The target was an archaeal MazG nucleotide pyrophosphohydrolase domain protein, and the site was a mostly helical surface combining acidic, basic and hydrophobic side chains.

Target sequence: MELERFQQEMAKRFAEFDRESGPFFLMTVLTAELGELAEAVKNDDPTGVSEELADLIFTAVSIANIYGINLSKALSEKYLDRNIKEISNEWKEPYLGKRAERL

The binder was an antibody Fv, numbered here sequentially along each chain.

Starting design: VH: EVQLVESGGGLVQPGGSLRLSCAASGYRFKKRIMNWVRQAPGKGLEWVGWINAKTGATTYAADFKRRFTFSLDTSKSTAYLQMNSLRAEDTAVYYCAKRMALANYPFNVFDVWGQGTLVTVSS VL: DIQMTQSPSSLSASVGDRVTITCSASQDIYYSLNWYQQKPGKAPKVLIYFADLLESGVPSRFSGSGSGTDFTLTISSLQPEDFATYYCQQSKSRLATFGQGTKVEIK

All structures and binding effects described here were computed, and however plausible, none was measured. Each mutant was made from, and compared with, the best design up to that point, called the baseline.

## Heavy L102F

Heavy L102F was predicted to be highly favorable for binding and became the baseline. The starting design had no reliable placement on the target, whereas the mutant settled with this CDR-H3 phenylalanine against target Phe14 and Phe58. A broad aromatic ring probably suited that hydrophobic patch better than branched leucine.

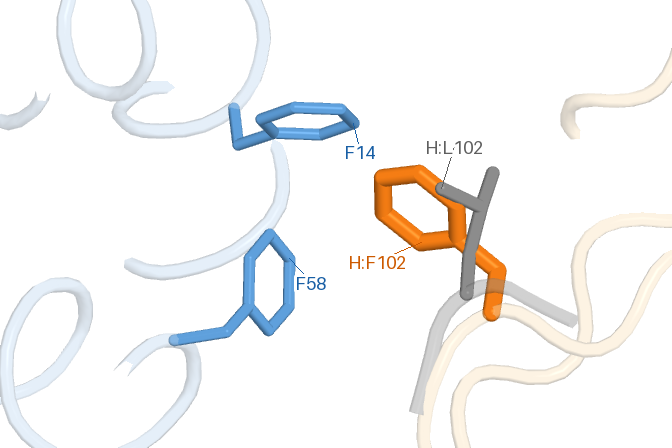
Heavy L102F is shown with target Phe14 and Phe58, the old side chain in gray, the new one in orange and the target residues in blue. In every panel, a dashed line is a polar contact in that particular model; only those that persist from model to model count as bonds in the text.

## Heavy N108G

The heavy N108G change seemed to hurt predicted binding and was discarded. Neither residue at this CDR-H3 position made a lasting target contact, but light Tyr30 left target Phe17, and light Tyr31 left target Lys12 and Arg13. Glycine may have loosened the loop and shifted the interface.

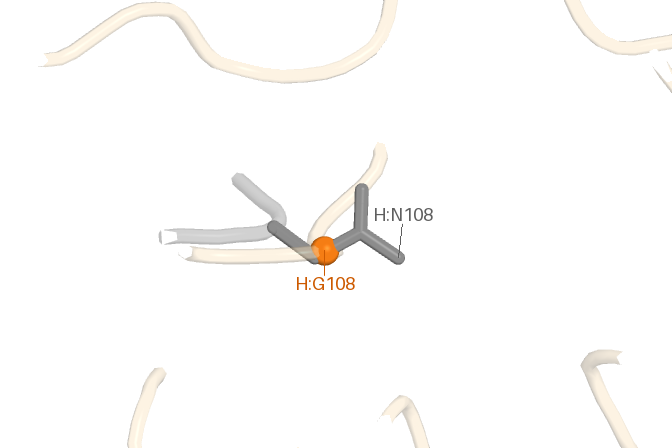
Heavy N108G is shown with no target residue near enough to draw.

## Light L53Y

Following light L53Y, the binder was expected to bind far less tightly, so the baseline stood. Light Leu53, in CDR-L2, had rested against target Arg13, while the mutant could not be placed with confidence. Tyrosine may have been too bulky there.

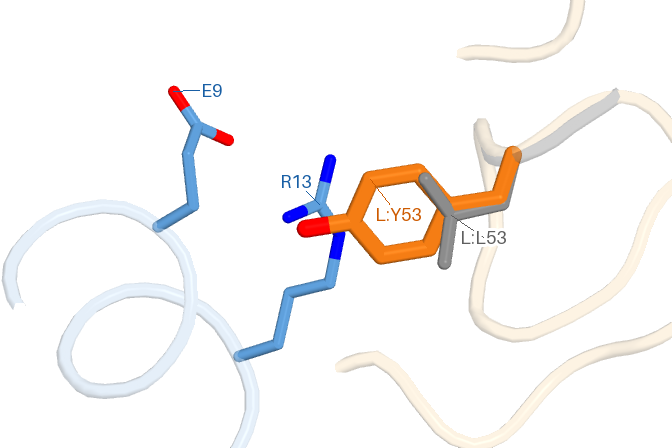
Light L53Y is laid onto the earlier design's pose beside target Glu9 and Arg13.

## Heavy Y105E

The heavy Y105E mutant was dropped, with weaker predicted binding. In CDR-H3, heavy Tyr105 had contacted target Phe17, Asp18, Leu26, Val29 and Phe58, and hydrogen-bonded to target Asp18 and Ser62. Glutamate lay against target Phe14 and Phe58 but brought its negative charge close to Asp18, probably trading hydrogen bonds for repulsion.

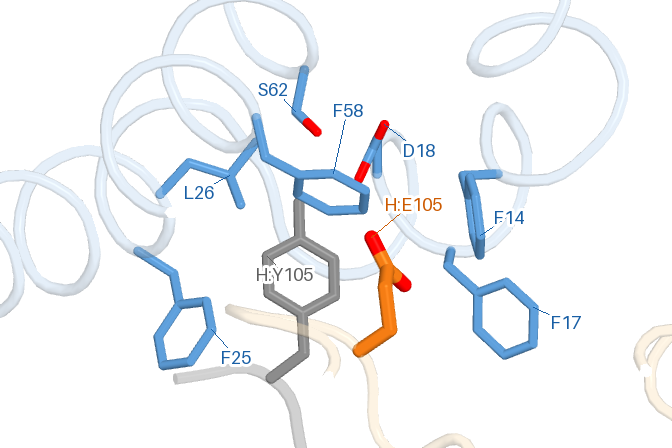
Heavy Y105E is shown among target residues including Phe14, Asp18, Phe58 and Ser62.

## Heavy Y105F and light Y31N

Heavy Y105F with light Y31N was computed to be unfavorable for binding and was not kept. Phenylalanine retained target Phe17, Leu26 and Phe58 but had no hydroxyl for the hydrogen bonds. In CDR-L1, asparagine gave up the packing of light Tyr31 against target Lys12 and Arg13, and light Asp52 lost its salt bridges to both. Either replacement could have been responsible.

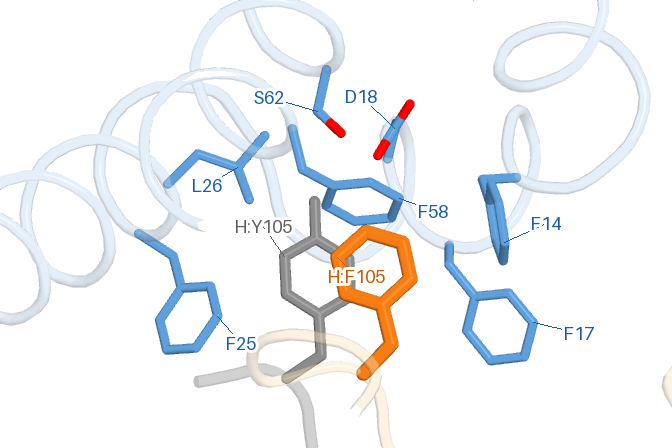
Heavy Y105F is shown with target residues including Phe17, Asp18, Leu26 and Phe58.

## Heavy N104P and light Y31K

The heavy N104P and light Y31K changes together seemed to hurt modelled binding, leaving the baseline in place. Heavy Asn104, in CDR-H3, had made hydrogen bonds to target Glu33, including a backbone bond. Proline, which cannot donate hydrogen bonds, instead met target Leu26, Val29 and Phe58. Light Lys31 only grazed target Glu16 and lacked tyrosine's contacts with target Lys12 and Arg13. The two effects could not be separated.

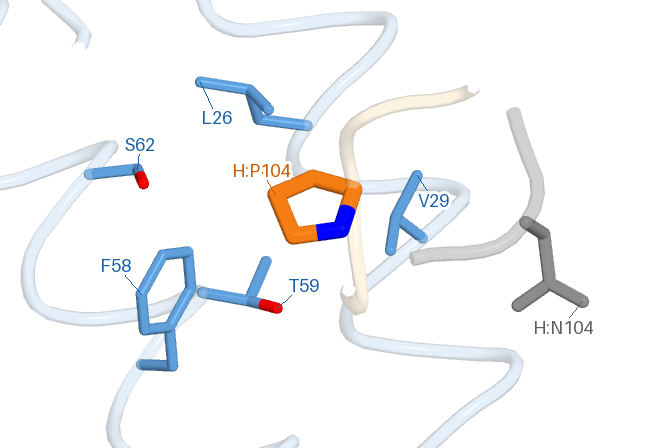
Heavy N104P is shown near target Leu26, Val29 and Phe58, with the old binder laid onto the new pose.

## Heavy Y105K

Following heavy Y105K, the binder was predicted to hold the target less tightly, and the replacement was set aside. Lysine formed a salt bridge with target Asp18, kept the hydrogen bond to Ser62 and lay against target Phe14, Phe17 and Phe58. It no longer reached target Leu26 or Val29, which suggested that satisfying the polar partners could not make up for losing the ring.

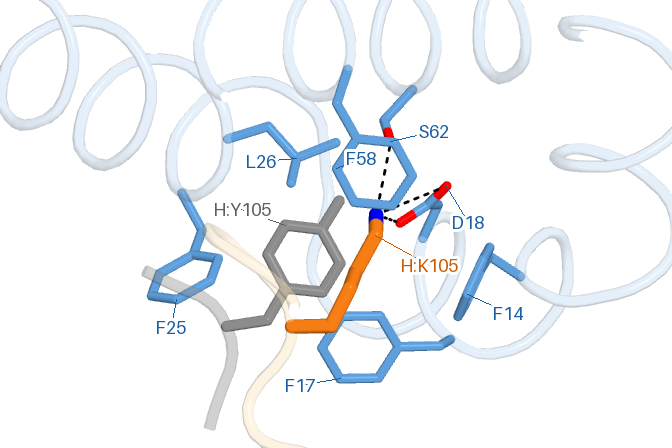
Heavy Y105K is shown with target residues including Asp18, Leu26, Phe58 and Ser62.

## Light Y31L

The light Y31L mutant was a drop, computed to bind worse. Leucine only brushed target Lys12 and Arg13, where tyrosine had packed, and heavy Phe102 lost contact with target Phe58. Hydrophobicity alone appeared insufficient, perhaps because a flat ring lies better along long basic side chains.

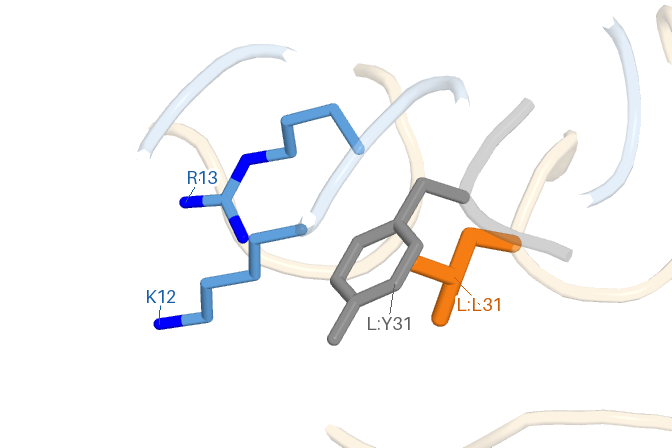
Light Y31L is shown beside target Lys12 and Arg13.

## Heavy F102N and light L53V

Heavy F102N with light L53V was predicted to be highly unfavorable for binding and was rejected. Heavy Phe102 had engaged target Phe14 and Phe58, and light Leu53 target Arg13, but the mutant had no dependable bound arrangement. Losing the ring gained through heavy L102F was a plausible cause, although the shorter valine may also have contributed.

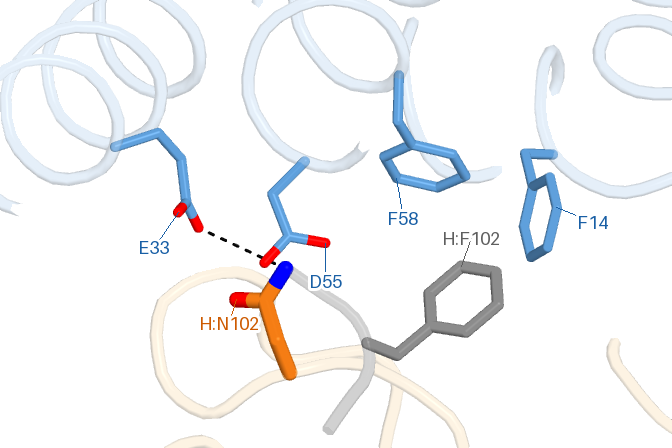
Heavy F102N is shown with target Phe14, Glu33, Asp55 and Phe58.

## Heavy Y105M and light L53F

The heavy Y105M and light L53F changes seemed to hurt predicted binding badly, and neither was carried forward. The mutant's position on the target was too uncertain to assign contacts. Methionine lacked the ring and hydroxyl that had engaged target Phe17, Asp18 and their neighbours, while phenylalanine may have crowded target Arg13. Neither explanation was isolated.

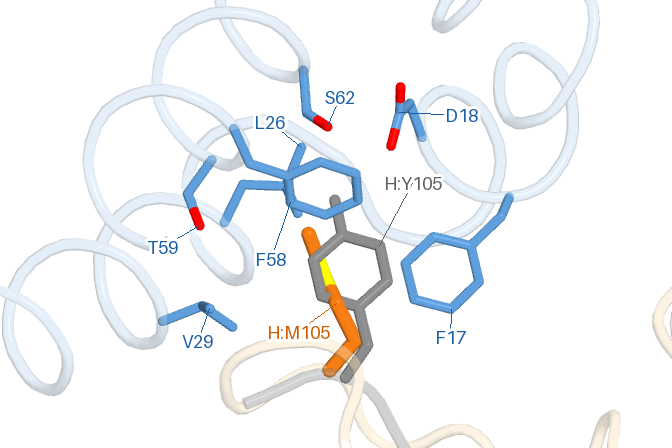
Heavy Y105M is shown among target residues including Phe17, Asp18, Leu26 and Phe58.

## Heavy Y105W

Following heavy Y105W, the binder was expected to bind less tightly, so tyrosine stayed. Tryptophan contacted target Phe14, Phe17, Leu26, Phe58 and Ser62 without the hydrogen bonds to Asp18 and Ser62. Heavy Lys31 also lost its salt bridge to target Glu52. A larger ring apparently did not substitute for a well-placed hydroxyl.

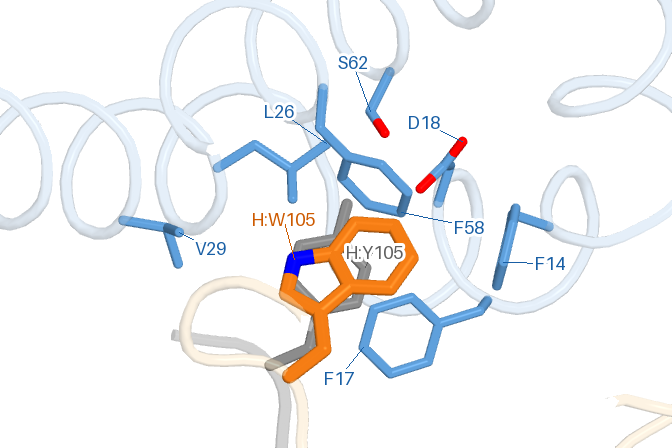
Heavy Y105W is shown with target residues including Phe14, Phe17, Asp18 and Ser62.

## Light Y31R

The light Y31R mutant was dropped, with far worse predicted binding. Arginine formed a salt bridge with target Glu16 in place of tyrosine's packing against target Lys12 and Arg13, and light Tyr30 came away from target Glu16 and Phe17. The new charge pair probably did not repay the lost packing.

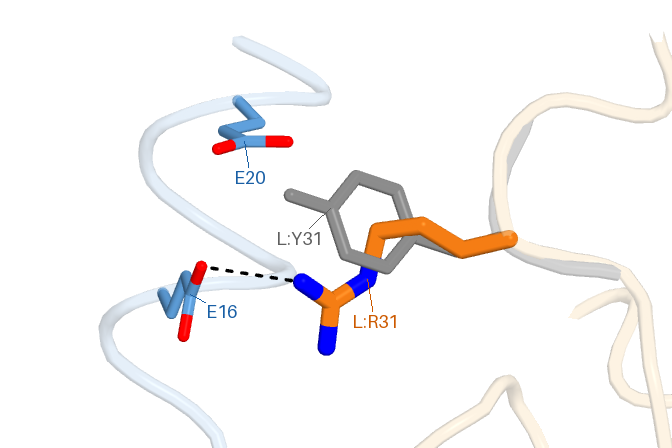
Light Y31R is shown near target Glu16 and Glu20, with the old binder laid onto the new pose.

## Heavy A101G

Heavy A101G was computed to be favorable for binding and joined heavy L102F in the baseline. Neither alanine nor glycine at this CDR-H3 position touched the target consistently, so contacts did not explain the gain. Backbone freedom beside heavy Phe102 may have helped the loop settle.

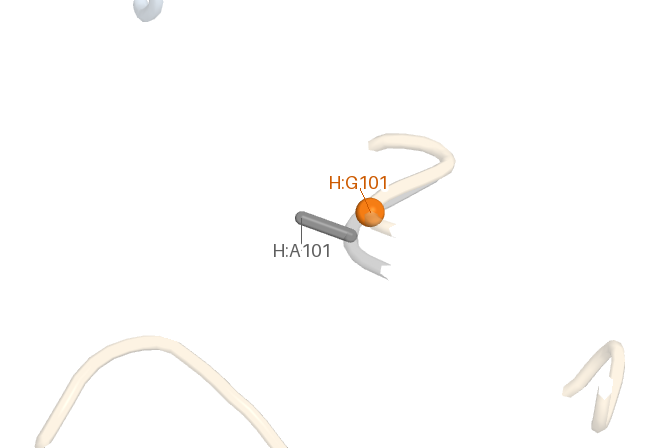
Heavy A101G is shown with no target residue close enough to appear.

## Heavy K30R and R99D

The heavy K30R and R99D changes seemed to help predicted binding, and both entered the baseline. In CDR-H1, heavy Lys30 had made no stable contact, whereas arginine formed salt bridges with target Glu36 and Glu39. Heavy position 99, in CDR-H3, had no steady partner before or after. The gain came despite losses elsewhere, including the bridge from heavy Arg32 to target Glu51. The new bridges offered a likely explanation, but an indirect contribution from heavy Asp99 remained possible.

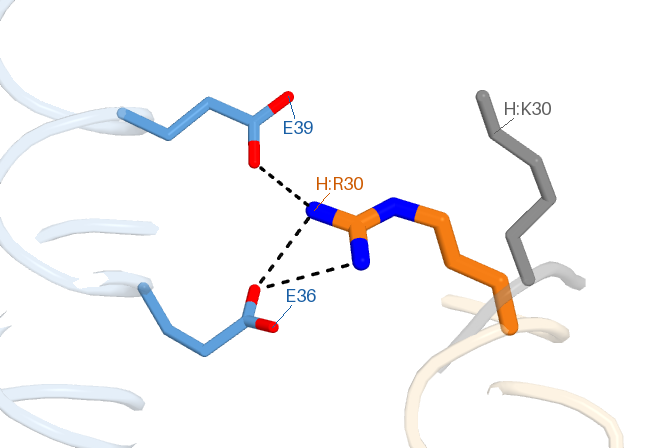
Heavy K30R is shown with target Glu36 and Glu39.

## Light Y31D

Following light Y31D, the binder was predicted to bind far less tightly, and the baseline was retained. Tyrosine had lain along target Lys12 and Arg13, but aspartate scarcely reached Lys12, and light Asp52 lost its bridge to Arg13. A complementary charge on so short a side chain seemed a poor exchange for the ring.

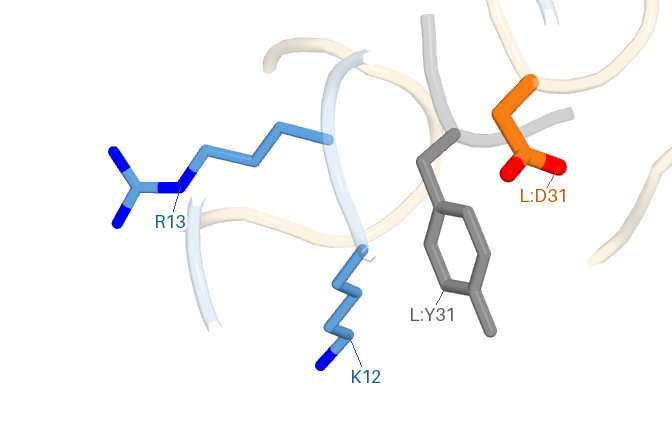
Light Y31D is shown beside target Lys12 and Arg13.

## The resulting design

The best design carried heavy K30R, R99D, A101G and L102F, with the light chain unchanged. It was predicted to bind far better than the start, with a confidently modelled interface.

Final design: VH: EVQLVESGGGLVQPGGSLRLSCAASGYRFRKRIMNWVRQAPGKGLEWVGWINAKTGATTYAADFKRRFTFSLDTSKSTAYLQMNSLRAEDTAVYYCAKDMGFANYPFNVFDVWGQGTLVTVSS VL: DIQMTQSPSSLSASVGDRVTITCSASQDIYYSLNWYQQKPGKAPKVLIYFADLLESGVPSRFSGSGSGTDFTLTISSLQPEDFATYYCQQSKSRLATFGQGTKVEIK

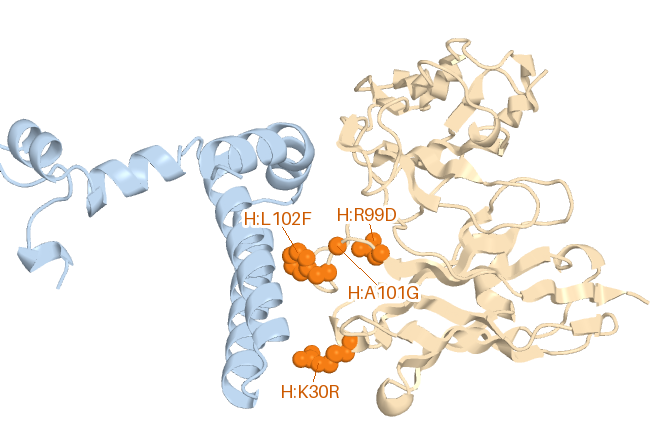
The whole final complex is shown with the target in pale blue, the binder in pale orange and the side chains that differ from the start as orange spheres.

## What the target wanted

The predictions favored an aromatic CDR-H3 against the hydrophobic patch. In the final complex, heavy Phe102 met target Val29, Glu33, Asp55 and Phe58, and heavy Phe107 met target Phe14 and Phe58. Heavy Tyr105 contacted target Phe14, Phe17, Phe25 and Phe58 while hydrogen-bonding to Asp18, and appeared to need both ring and hydroxyl. Heavy Asn104 added a hydrogen bond to target Glu33.

Around that core, the favored design matched the target's charges. Heavy Arg28, Arg30, Lys31 and Lys54 collectively bridged to target Glu33, Glu36, Glu39, Glu51 and Glu52, and light Lys92 to target Glu20, although none was tested alone. Target Lys12 and Arg13 took salt bridges from light Asp52 and packing from light Tyr31, with light Phe50 and Leu53 also against Arg13.

The predictions argued against replacing heavy Tyr105 or light Tyr31, even to gain a salt bridge, against an acid beside target Asp18, and against an aromatic at light position 53. Glycine in CDR-H3 depended on position, being favored at heavy 101 and disfavored at heavy 108.